# Mutating an antibody Fv against a phage protein

The starting design was an antibody Fv, with a heavy chain (HC) and a light chain (LC), set against a phage protein from Pseudomonadota. All structures and outcomes described here were predicted by computation, and none was tested experimentally.

Target sequence: MQKLTLDYIKSLIVNADYQRFGDALTVCVLTLKNGFTVTGESACINKADFDADIGQKIAYDNAVEKIWQLEGYLAVQRKYEAAL

Starting design: VH: DVQLQESGPSLVKPSQTLSLTCSVTGDSISNGYWSWIRKFPGNRLEYMGYVSNERIIFYNPSLKSRISITRDTSKNQYYLDLNSVTTEDTATYYCANDSPYYWGQGTLVTVSA VL: DIVLTQSPATLSVTPGNSVSLSCRASQSVRDNLHWYQQKSHESPRLLIKYADELDSGIPSRFRGRGRGTRFRLSINSVETEDFGMYFCQQNYRQLVTFGGGTKLEIK

The predicted pose of the binder on its target:
């Protein structure tokens, strides 16, 4: 059984967009090869601690985590369908 | 086989911009993730960032707005620009592909008056 | 940031003996932990990817194991070409980080 890898996950990503909302929230939107999108978020509790570069890093990582879950689900679903 | 080769000046003065080129052969830089990493005196490695395309770029927050990584797919090259250097930027600079798995030979850049 | 802590800092060994190097992550990286060898005046060479997958052309005396936060690199019957620095590296997060290294030297 082929292992799901970060290299494969990264190969699916064709675009990354970032949006700030106020001075405490960063949202990352990743677009995949098939057109599907996932979002990841980063929120700073204290406005004085807000750092745009750190916010983007965290938001991206959280979006990628969702892709891990989606690809894991797809792998199980495909195996189930092949057994029908 | 994929080969990566760094080029650029070996000596840069404080406050100037450090500019390096990575020339890639054996694979196209149009796909994948293309990184810069540096190794300080004392063997500490620091990941600087990557470019994949114009909309998929990452910079280490510790470098803030000083860093720019760009590419020219027609030359199969990608570039590092590091602004406002100090002596603390003295390091061996490597280009590398993907995760990074495969590294160039490295080029020592000394920042000195 | 995910901090990787390697131990020991230095490991002295007589050729023919076996060794084990440790890498601990400050938080889980699942299996996204890779091992590199770097000899003097050379660039890093990939040995093991994804905790336990030997890279092409790497001798079978190298073995990786671990998951989550604790990882080990084993070298069975160390050979003279094996002396040098060993680094672990994680890419579970976008900000790639490296361990401080273990120097493998002749006893």
């Amino acid at each position: 059984m082929q292992k799901l890898t970060l290299d494969y996950i990264k190969s699916l990503i064709v675009n990354a967009d970032y949006q700030r909302f106020g001075d405490a929230l960063t949202v990352c939107v990743l677009t995949l090869k098939n057109g599907f999108t996932v979002t990841g978020e980063s929120a700073c509790i204290n406005k004085a601690d807000f750092d745009a570069d750190i916010g983007q890093k965290i938001a991206y990582d959280n979006a990628v985590e969702k892709i891990w879950q989606l690809e894991g689900y797809l792998a199980v679903q495909r195996k189930y369908e092949a057994a029908l | 086989d994929v080969q990566l080769q760094e080029s650029g000046p070996s000596l840069v003065k404080p406050s100037q911009t450090l500019s390096l080129t990575c020339s890639v052969t054996g694979d196209s830089i149009s796909n994948g993730y293309w990184s810069w990493i540096r190794k300080f005196p004392g063997n500490r490695l620091e990941y600087m960032g990557y470019v994949s395309n114009e909309r998929i770029i990452f910079y280490n927050p510790s470098l803030k707005s000083r860093i720019s990584i760009t590419r020219d797919t027609s030359k199969n090259q990608y570039y590092l620009d590091l602004n406002s250097v100090t002596t603390e930027d003295t390091a061996t600079y490597y280009c590398a592909n993907d995760s990074p798995y495969y590294w160039g030979q490295g080029t020592l850049v000394t920042v000195s008056a | 940031d995910i901090v990787l802590t390697q131990s020991p800092a230095t490991l002295s060994v007589t050729p023919g003996n076996s060794v084990s190097l440790s890498c601990r992550a400050s938080q889980s990286v699942r299996d996204n932990l890779h091992w590199y060898q770097q000899k003097s005046h050379e660039s890093p060479r990939l040995l093991i990817k994804y905790a336990d997958e030997l890279d092409s052309g790497i001798p079978s005396r190298f073995r990786g194991r671990g998951r989550g936060t604790r990882f080990r690199l084993s070298i069975n019957s160390v050979e003279t070409e094996d002396f040098g620095m060993y680094f672990c590296q994680q890419n579970y997060r976008q900000l790639v980080t490296f361990g401080g290294g273990t120097k493998l030297e002749i006893k």

Numbering runs sequentially along each chain. Antibody residues carry HC or LC, and unmarked residues belong to the target.

The Fv sat across a largely helical surface. HC CDR-H1 and CDR-H3 met K10 and D7, while CDR-H2 reached the strand at V14 and N15. LC CDR-L3 lay along the helix bearing K57, Y60, D61 and E65, and acidic residues of CDR-L1 and CDR-L2 paired with K3. Each mutant was made from the best design so far, called the parent sequence, and compared with it.

1. After mutation of N to M at LC position 32 and Y to D at LC position 50, the predicted affinity was higher. In CDR-L1, LC N32 had only grazed L6 and W68, whereas methionine packed against W68. In CDR-L2, LC Y50 gave up packing on T5 and hydrogen bonds to D7, leaving an aspartate that brushed K3. LC D31 also stopped packing on K3. A better hydrophobic fit may have outweighed these losses, although neither mutation was tested alone. This mutant became the parent sequence.

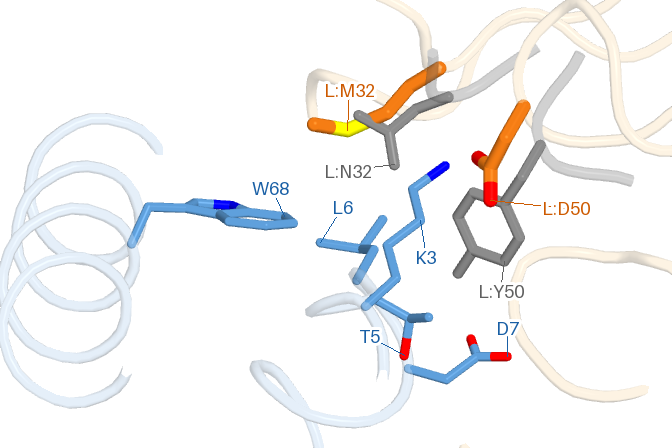
LC N32M and Y50D are shown near K3, T5, L6, D7 and W68, with old side chains in gray, new ones in orange and target residues in blue. In every panel, a dashed line is a polar contact in that particular model; the text follows the consensus of the predictions, so the two can differ.

2. For D to R at LC position 50 with N to D at LC position 91, predicted binding was much lower. The model found no reliable placement for the Fv. Arginine may have been repelled by K3, and aspartate would have put a charge where LC N91 of CDR-L3 packed on the nonpolar L6.

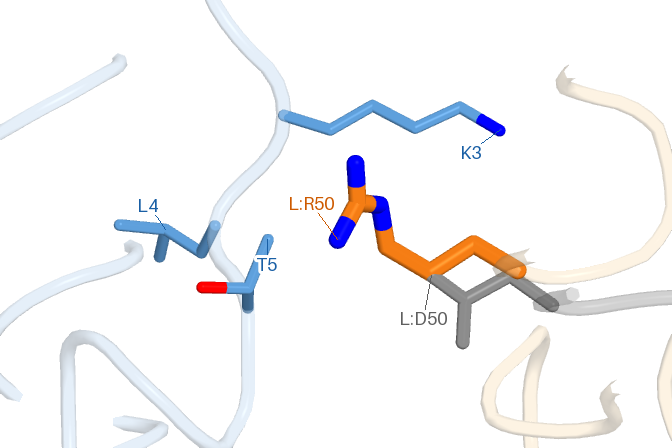
LC D50R is shown with K3, L4 and T5.

3. In the mutant with R to K at LC position 93 and Q to V at LC position 94, the modelled interaction was strengthened. Lysine packed on D61 as arginine had. Valine lost the glutamine's hydrogen bond to the K57 backbone but packed on K57, Y60 and D61, and its own backbone still bonded to D61. A compact nonpolar side chain plausibly suited this helix face, though the lysine may also have contributed. Both mutations were carried forward.

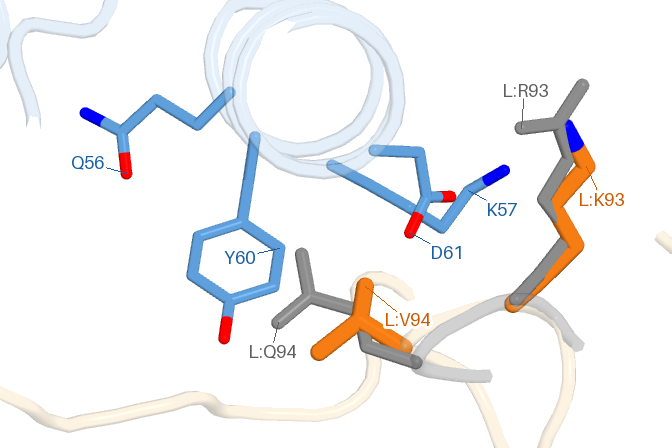
LC R93K and Q94V are shown with K57, Y60 and D61.

4. For Y to W at HC position 33, predicted affinity fell relative to the parent sequence. Both rings packed on K10, but only tyrosine hydrogen bonded to its backbone. Losing the hydroxyl of this CDR-H1 residue was the likely cost, and tyrosine was retained.

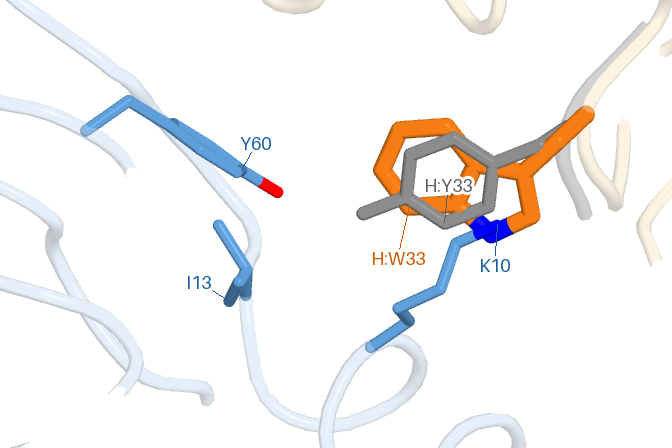
HC Y33W is shown with K10, I13 and Y60.

5. After Y to W at HC position 33 was combined with V to R at LC position 94, the predicted affinity was far lower. No dependable complex emerged. Tryptophan alone had cost less, which implicated the arginine: a long, positive side chain probably fitted poorly where valine had nestled against K57 and Y60.

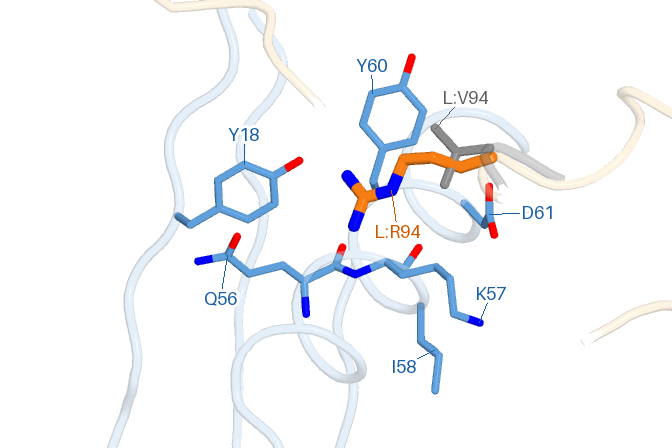
LC V94R is shown near K57, Y60 and D61, with the mutant laid onto the earlier design's pose.

6. For R to H at HC position 55 with F to W at HC position 58, computed binding was much lower. In the parent's CDR-H2, HC R55 packed on and hydrogen bonded to N15 and formed a salt bridge with D17, while HC F58 packed on K57. Histidine is shorter and mostly neutral, and tryptophan may have been too bulky, but the mutant's position was too uncertain to distinguish these effects.

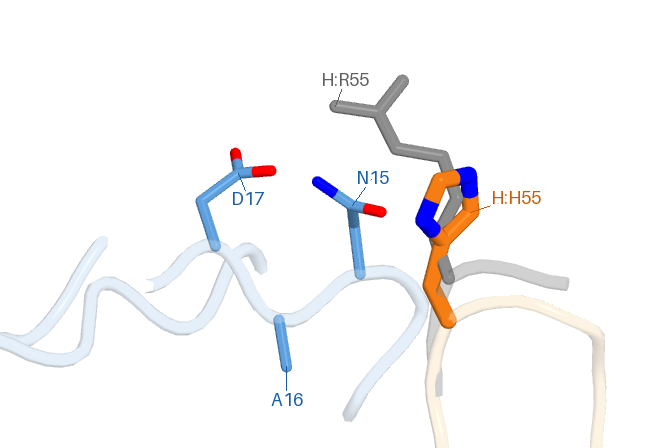
HC R55H is shown with N15, A16 and D17.

7. In the mutant with R to S at HC position 55 and F to E at HC position 58, the predicted interaction was greatly weakened. It had no convincing binding mode. Serine could not be expected to reach D17. Glutamate might have paired with K57, but the result suggested that opposite charge was no substitute for a ring lying against the lysine's hydrocarbon stem.

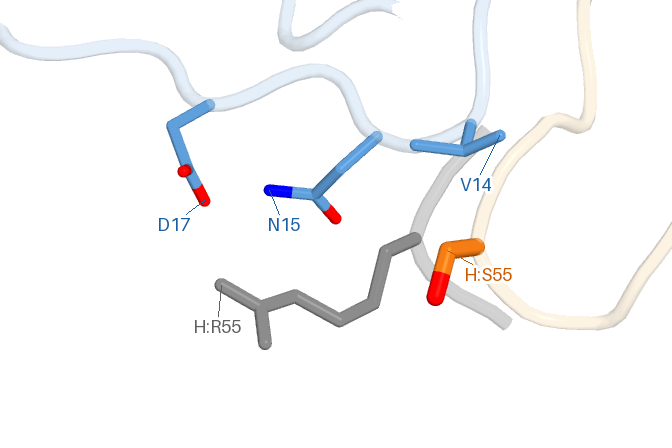
HC R55S is shown with V14, N15 and D17.

8. For D to R at HC position 98 with D to G at LC position 50, predicted affinity fell steeply. HC D98, in CDR-H3, lay near the like-charged D7, so reversing its charge might have seemed helpful. Yet the Fv could no longer be placed with confidence. Glycine also removed a negative charge near K3, and either mutation could have been responsible.

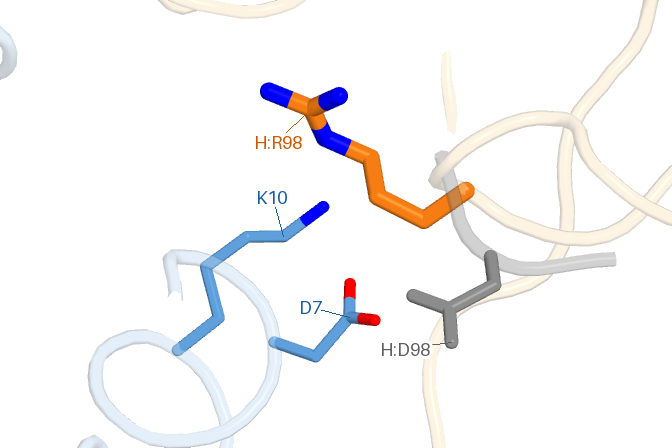
HC D98R is shown near D7 and K10, with the mutant laid onto the earlier design's pose.

9. After mutation of S to A at HC position 52, the predicted affinity was higher. Neither residue made a consistent contact with the target, so the contacts did not explain the gain; an effect on the shape of CDR-H2 was one possibility. The alanine joined the parent sequence.

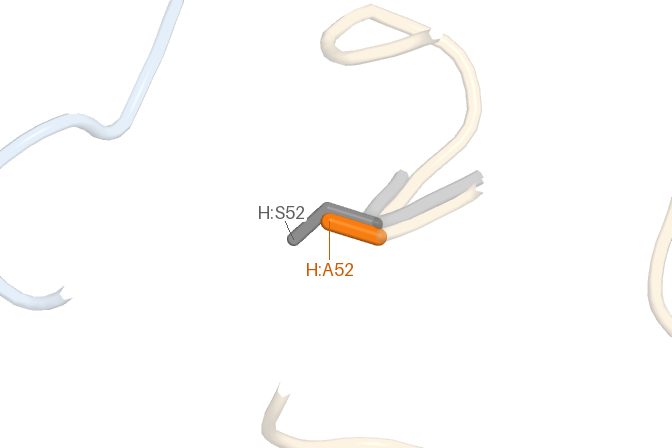
HC S52A is shown, with no target residue close enough to be drawn.

10. For D to T at HC position 98, predicted binding was much lower. This single mutation removed the apparent repulsion with D7, yet left no reliable complex. The aspartate perhaps supported CDR-H3, where HC S99 and HC Y101 hydrogen bonded to D7.

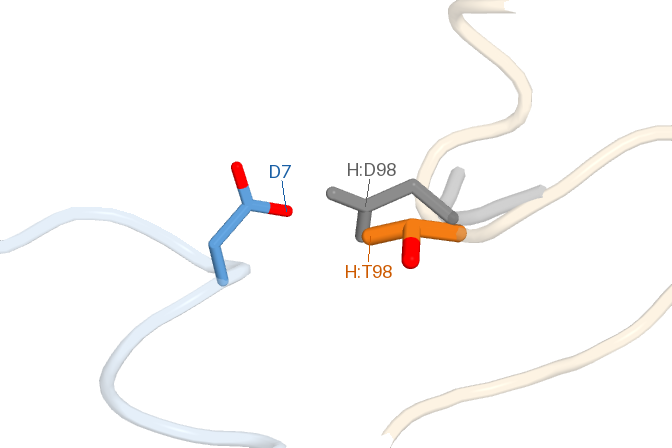
HC D98T is shown near D7, with the mutant laid onto the earlier design's pose.

11. In the mutant with R to G at HC position 55 and I to L at HC position 56, the modelled interaction was strengthened. In this parent, the arginine had merely packed on N15. Glycine instead formed a backbone-to-backbone hydrogen bond with A16, and HC N53 gained a bond to the V14 backbone. Leucine kept the isoleucine's packing on I13 and V14 but not on N15. Together, the mutations appeared to let CDR-H2 settle against the edge of the strand, and both were kept.

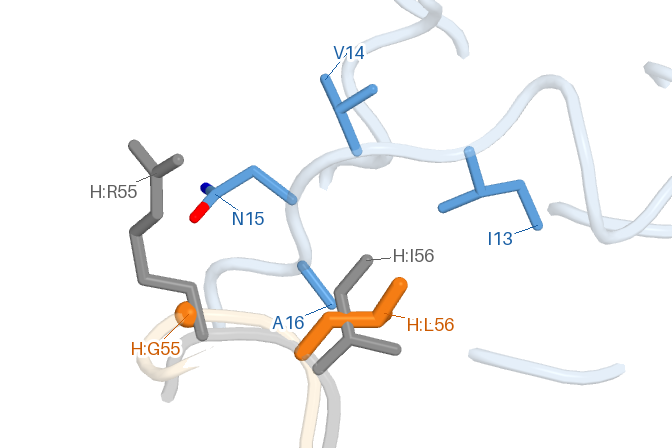
HC R55G and I56L are shown with I13, V14, N15 and A16.

12. For D to L at HC position 98 with L to F at LC position 95, predicted affinity fell sharply. The binding mode became uncertain. Phenylalanine may have crowded K57, on which LC L95 had packed, but the threonine mutant suggested that losing the aspartate could have been enough.

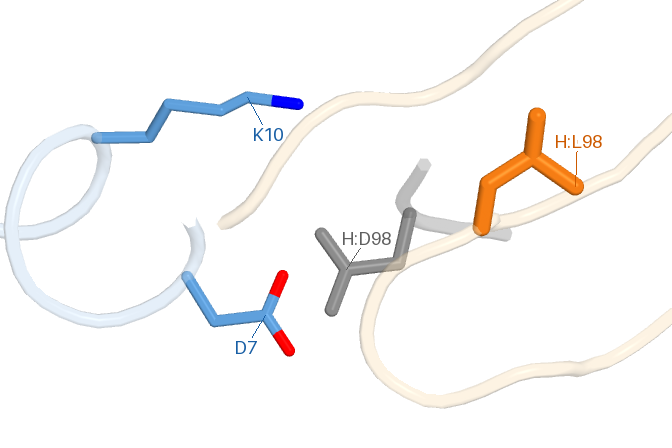
HC D98L is shown near D7 and K10, with the mutant laid onto the earlier design's pose.

13. After mutation of Y to I at HC position 33 and L to G at HC position 56, the predicted affinity was far lower. No trustworthy placement was found. Isoleucine lacked the hydroxyl that bonded to the K10 backbone, and glycine had no side chain to cover I13 and V14, so two neighboring anchors were probably lost together.

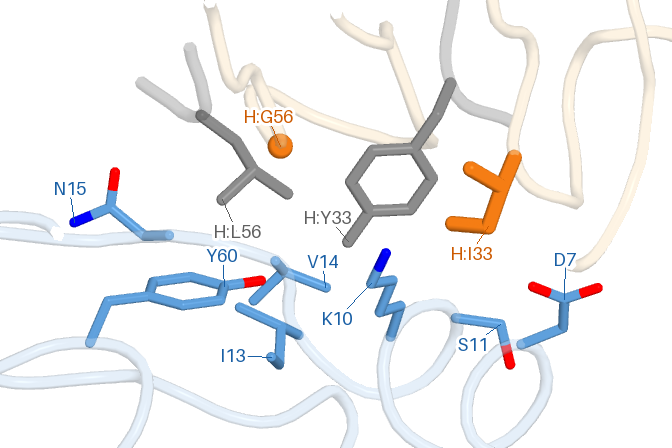
HC Y33I and L56G are shown with K10, I13, V14 and N15.

14. For N to D at HC position 53 with F to L at HC position 58, computed binding was much lower. The model did not settle on a complex. Aspartate lacks the amide group that probably donated the hydrogen bond to the V14 backbone, and leucine offered K57 no aromatic face. Their separate costs remained unknown.

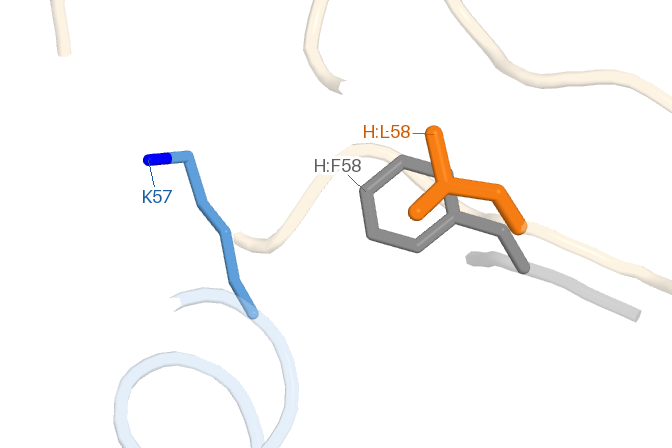
HC F58L is shown with K57.

15. In the mutant with Y to W at HC position 33, now made in the updated parent sequence, the predicted interaction was weakened. As before, tryptophan packed on K10 without bonding to its backbone. The remodelled CDR-H2 evidently did not make the hydroxyl dispensable.

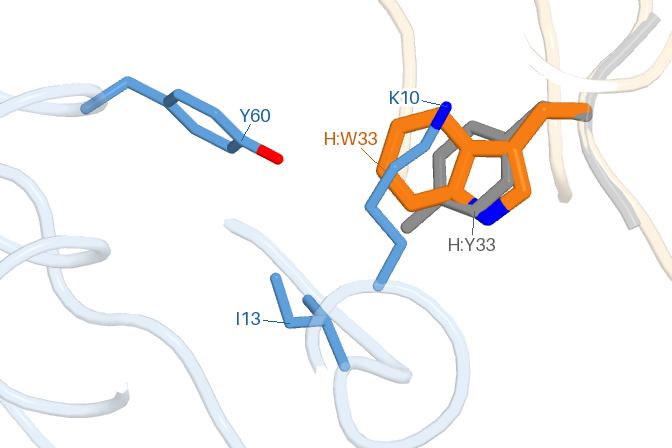
HC Y33W is shown with K10, I13 and Y60.

16. For G to I at HC position 55, predicted affinity fell far below that of the parent sequence. The Fv had no well-defined position. A bulky, β-branched residue probably prevented the close backbone approach to A16 that glycine allowed.

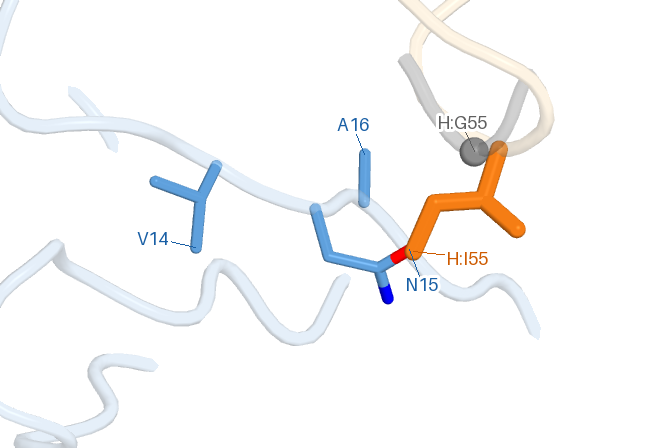
HC G55I is shown near V14, N15 and A16, with the mutant laid onto the earlier design's pose.

17. After mutation of Y to L at HC position 50 and Y to H at HC position 101, the predicted affinity was far lower. Again the complex could not be modelled reliably. HC Y50 of CDR-H2 had only skimmed Y60, whereas HC Y101 had packed on D7 and hydrogen bonded to it. The shorter histidine may have missed D7, although leucine could also have disturbed packing within the Fv.

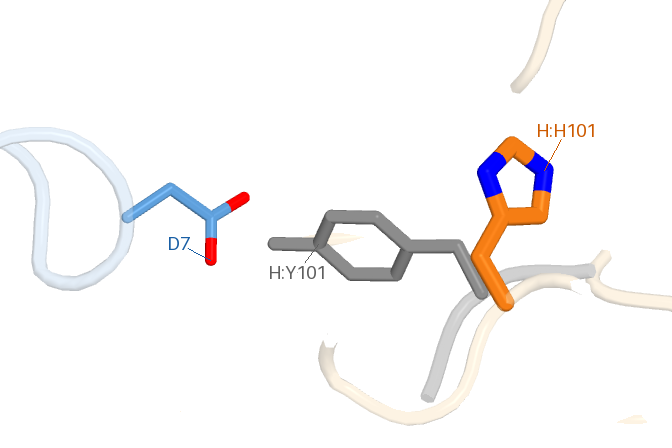
HC Y101H is shown with D7.

The best design overall was mutant 11, which carried HC S52A, R55G and I56L with LC N32M, Y50D, R93K and Q94V. It was predicted to bind far better than the starting design, and its interface was modelled with confidence.

Final design: VH: DVQLQESGPSLVKPSQTLSLTCSVTGDSISNGYWSWIRKFPGNRLEYMGYVANEGLIFYNPSLKSRISITRDTSKNQYYLDLNSVTTEDTATYYCANDSPYYWGQGTLVTVSA VL: DIVLTQSPATLSVTPGNSVSLSCRASQSVRDMLHWYQQKSHESPRLLIKDADELDSGIPSRFRGRGRGTRFRLSINSVETEDFGMYFCQQNYKVLVTFGGGTKLEIK

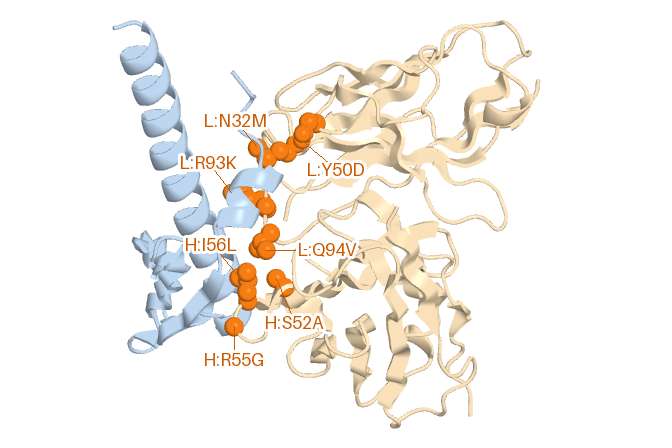
The whole final complex is shown with the target in pale blue, the Fv in pale orange and the side chains that differ from the start as orange spheres.

For this target, the predictions favored nonpolar packing framed by well-placed hydrogen bonds. The preferred designs had methionine at LC 32 against L6 and W68, valine at LC 94 against K57, Y60 and D61, and leucine at HC 56 over I13 and V14, with HC F58 and LC L95 flanking K57. Their hydrogen bonds ran from HC Y33, HC N53 and HC G55 to the target backbone, from HC S99 and HC Y101 to D7, and from LC Y92 to E65. Acidic LC D1 and LC D31 paired with K57 and K3. The predictions also favored alanine at HC 52 and aspartate at HC 98, for reasons the contacts did not reveal. They argued against replacing HC Y33 or HC D98 and against β-branched bulk at HC 55. Less certainly, since these mutations came in pairs, they disfavored replacing HC F58 or placing arginine at LC 50 or LC 94.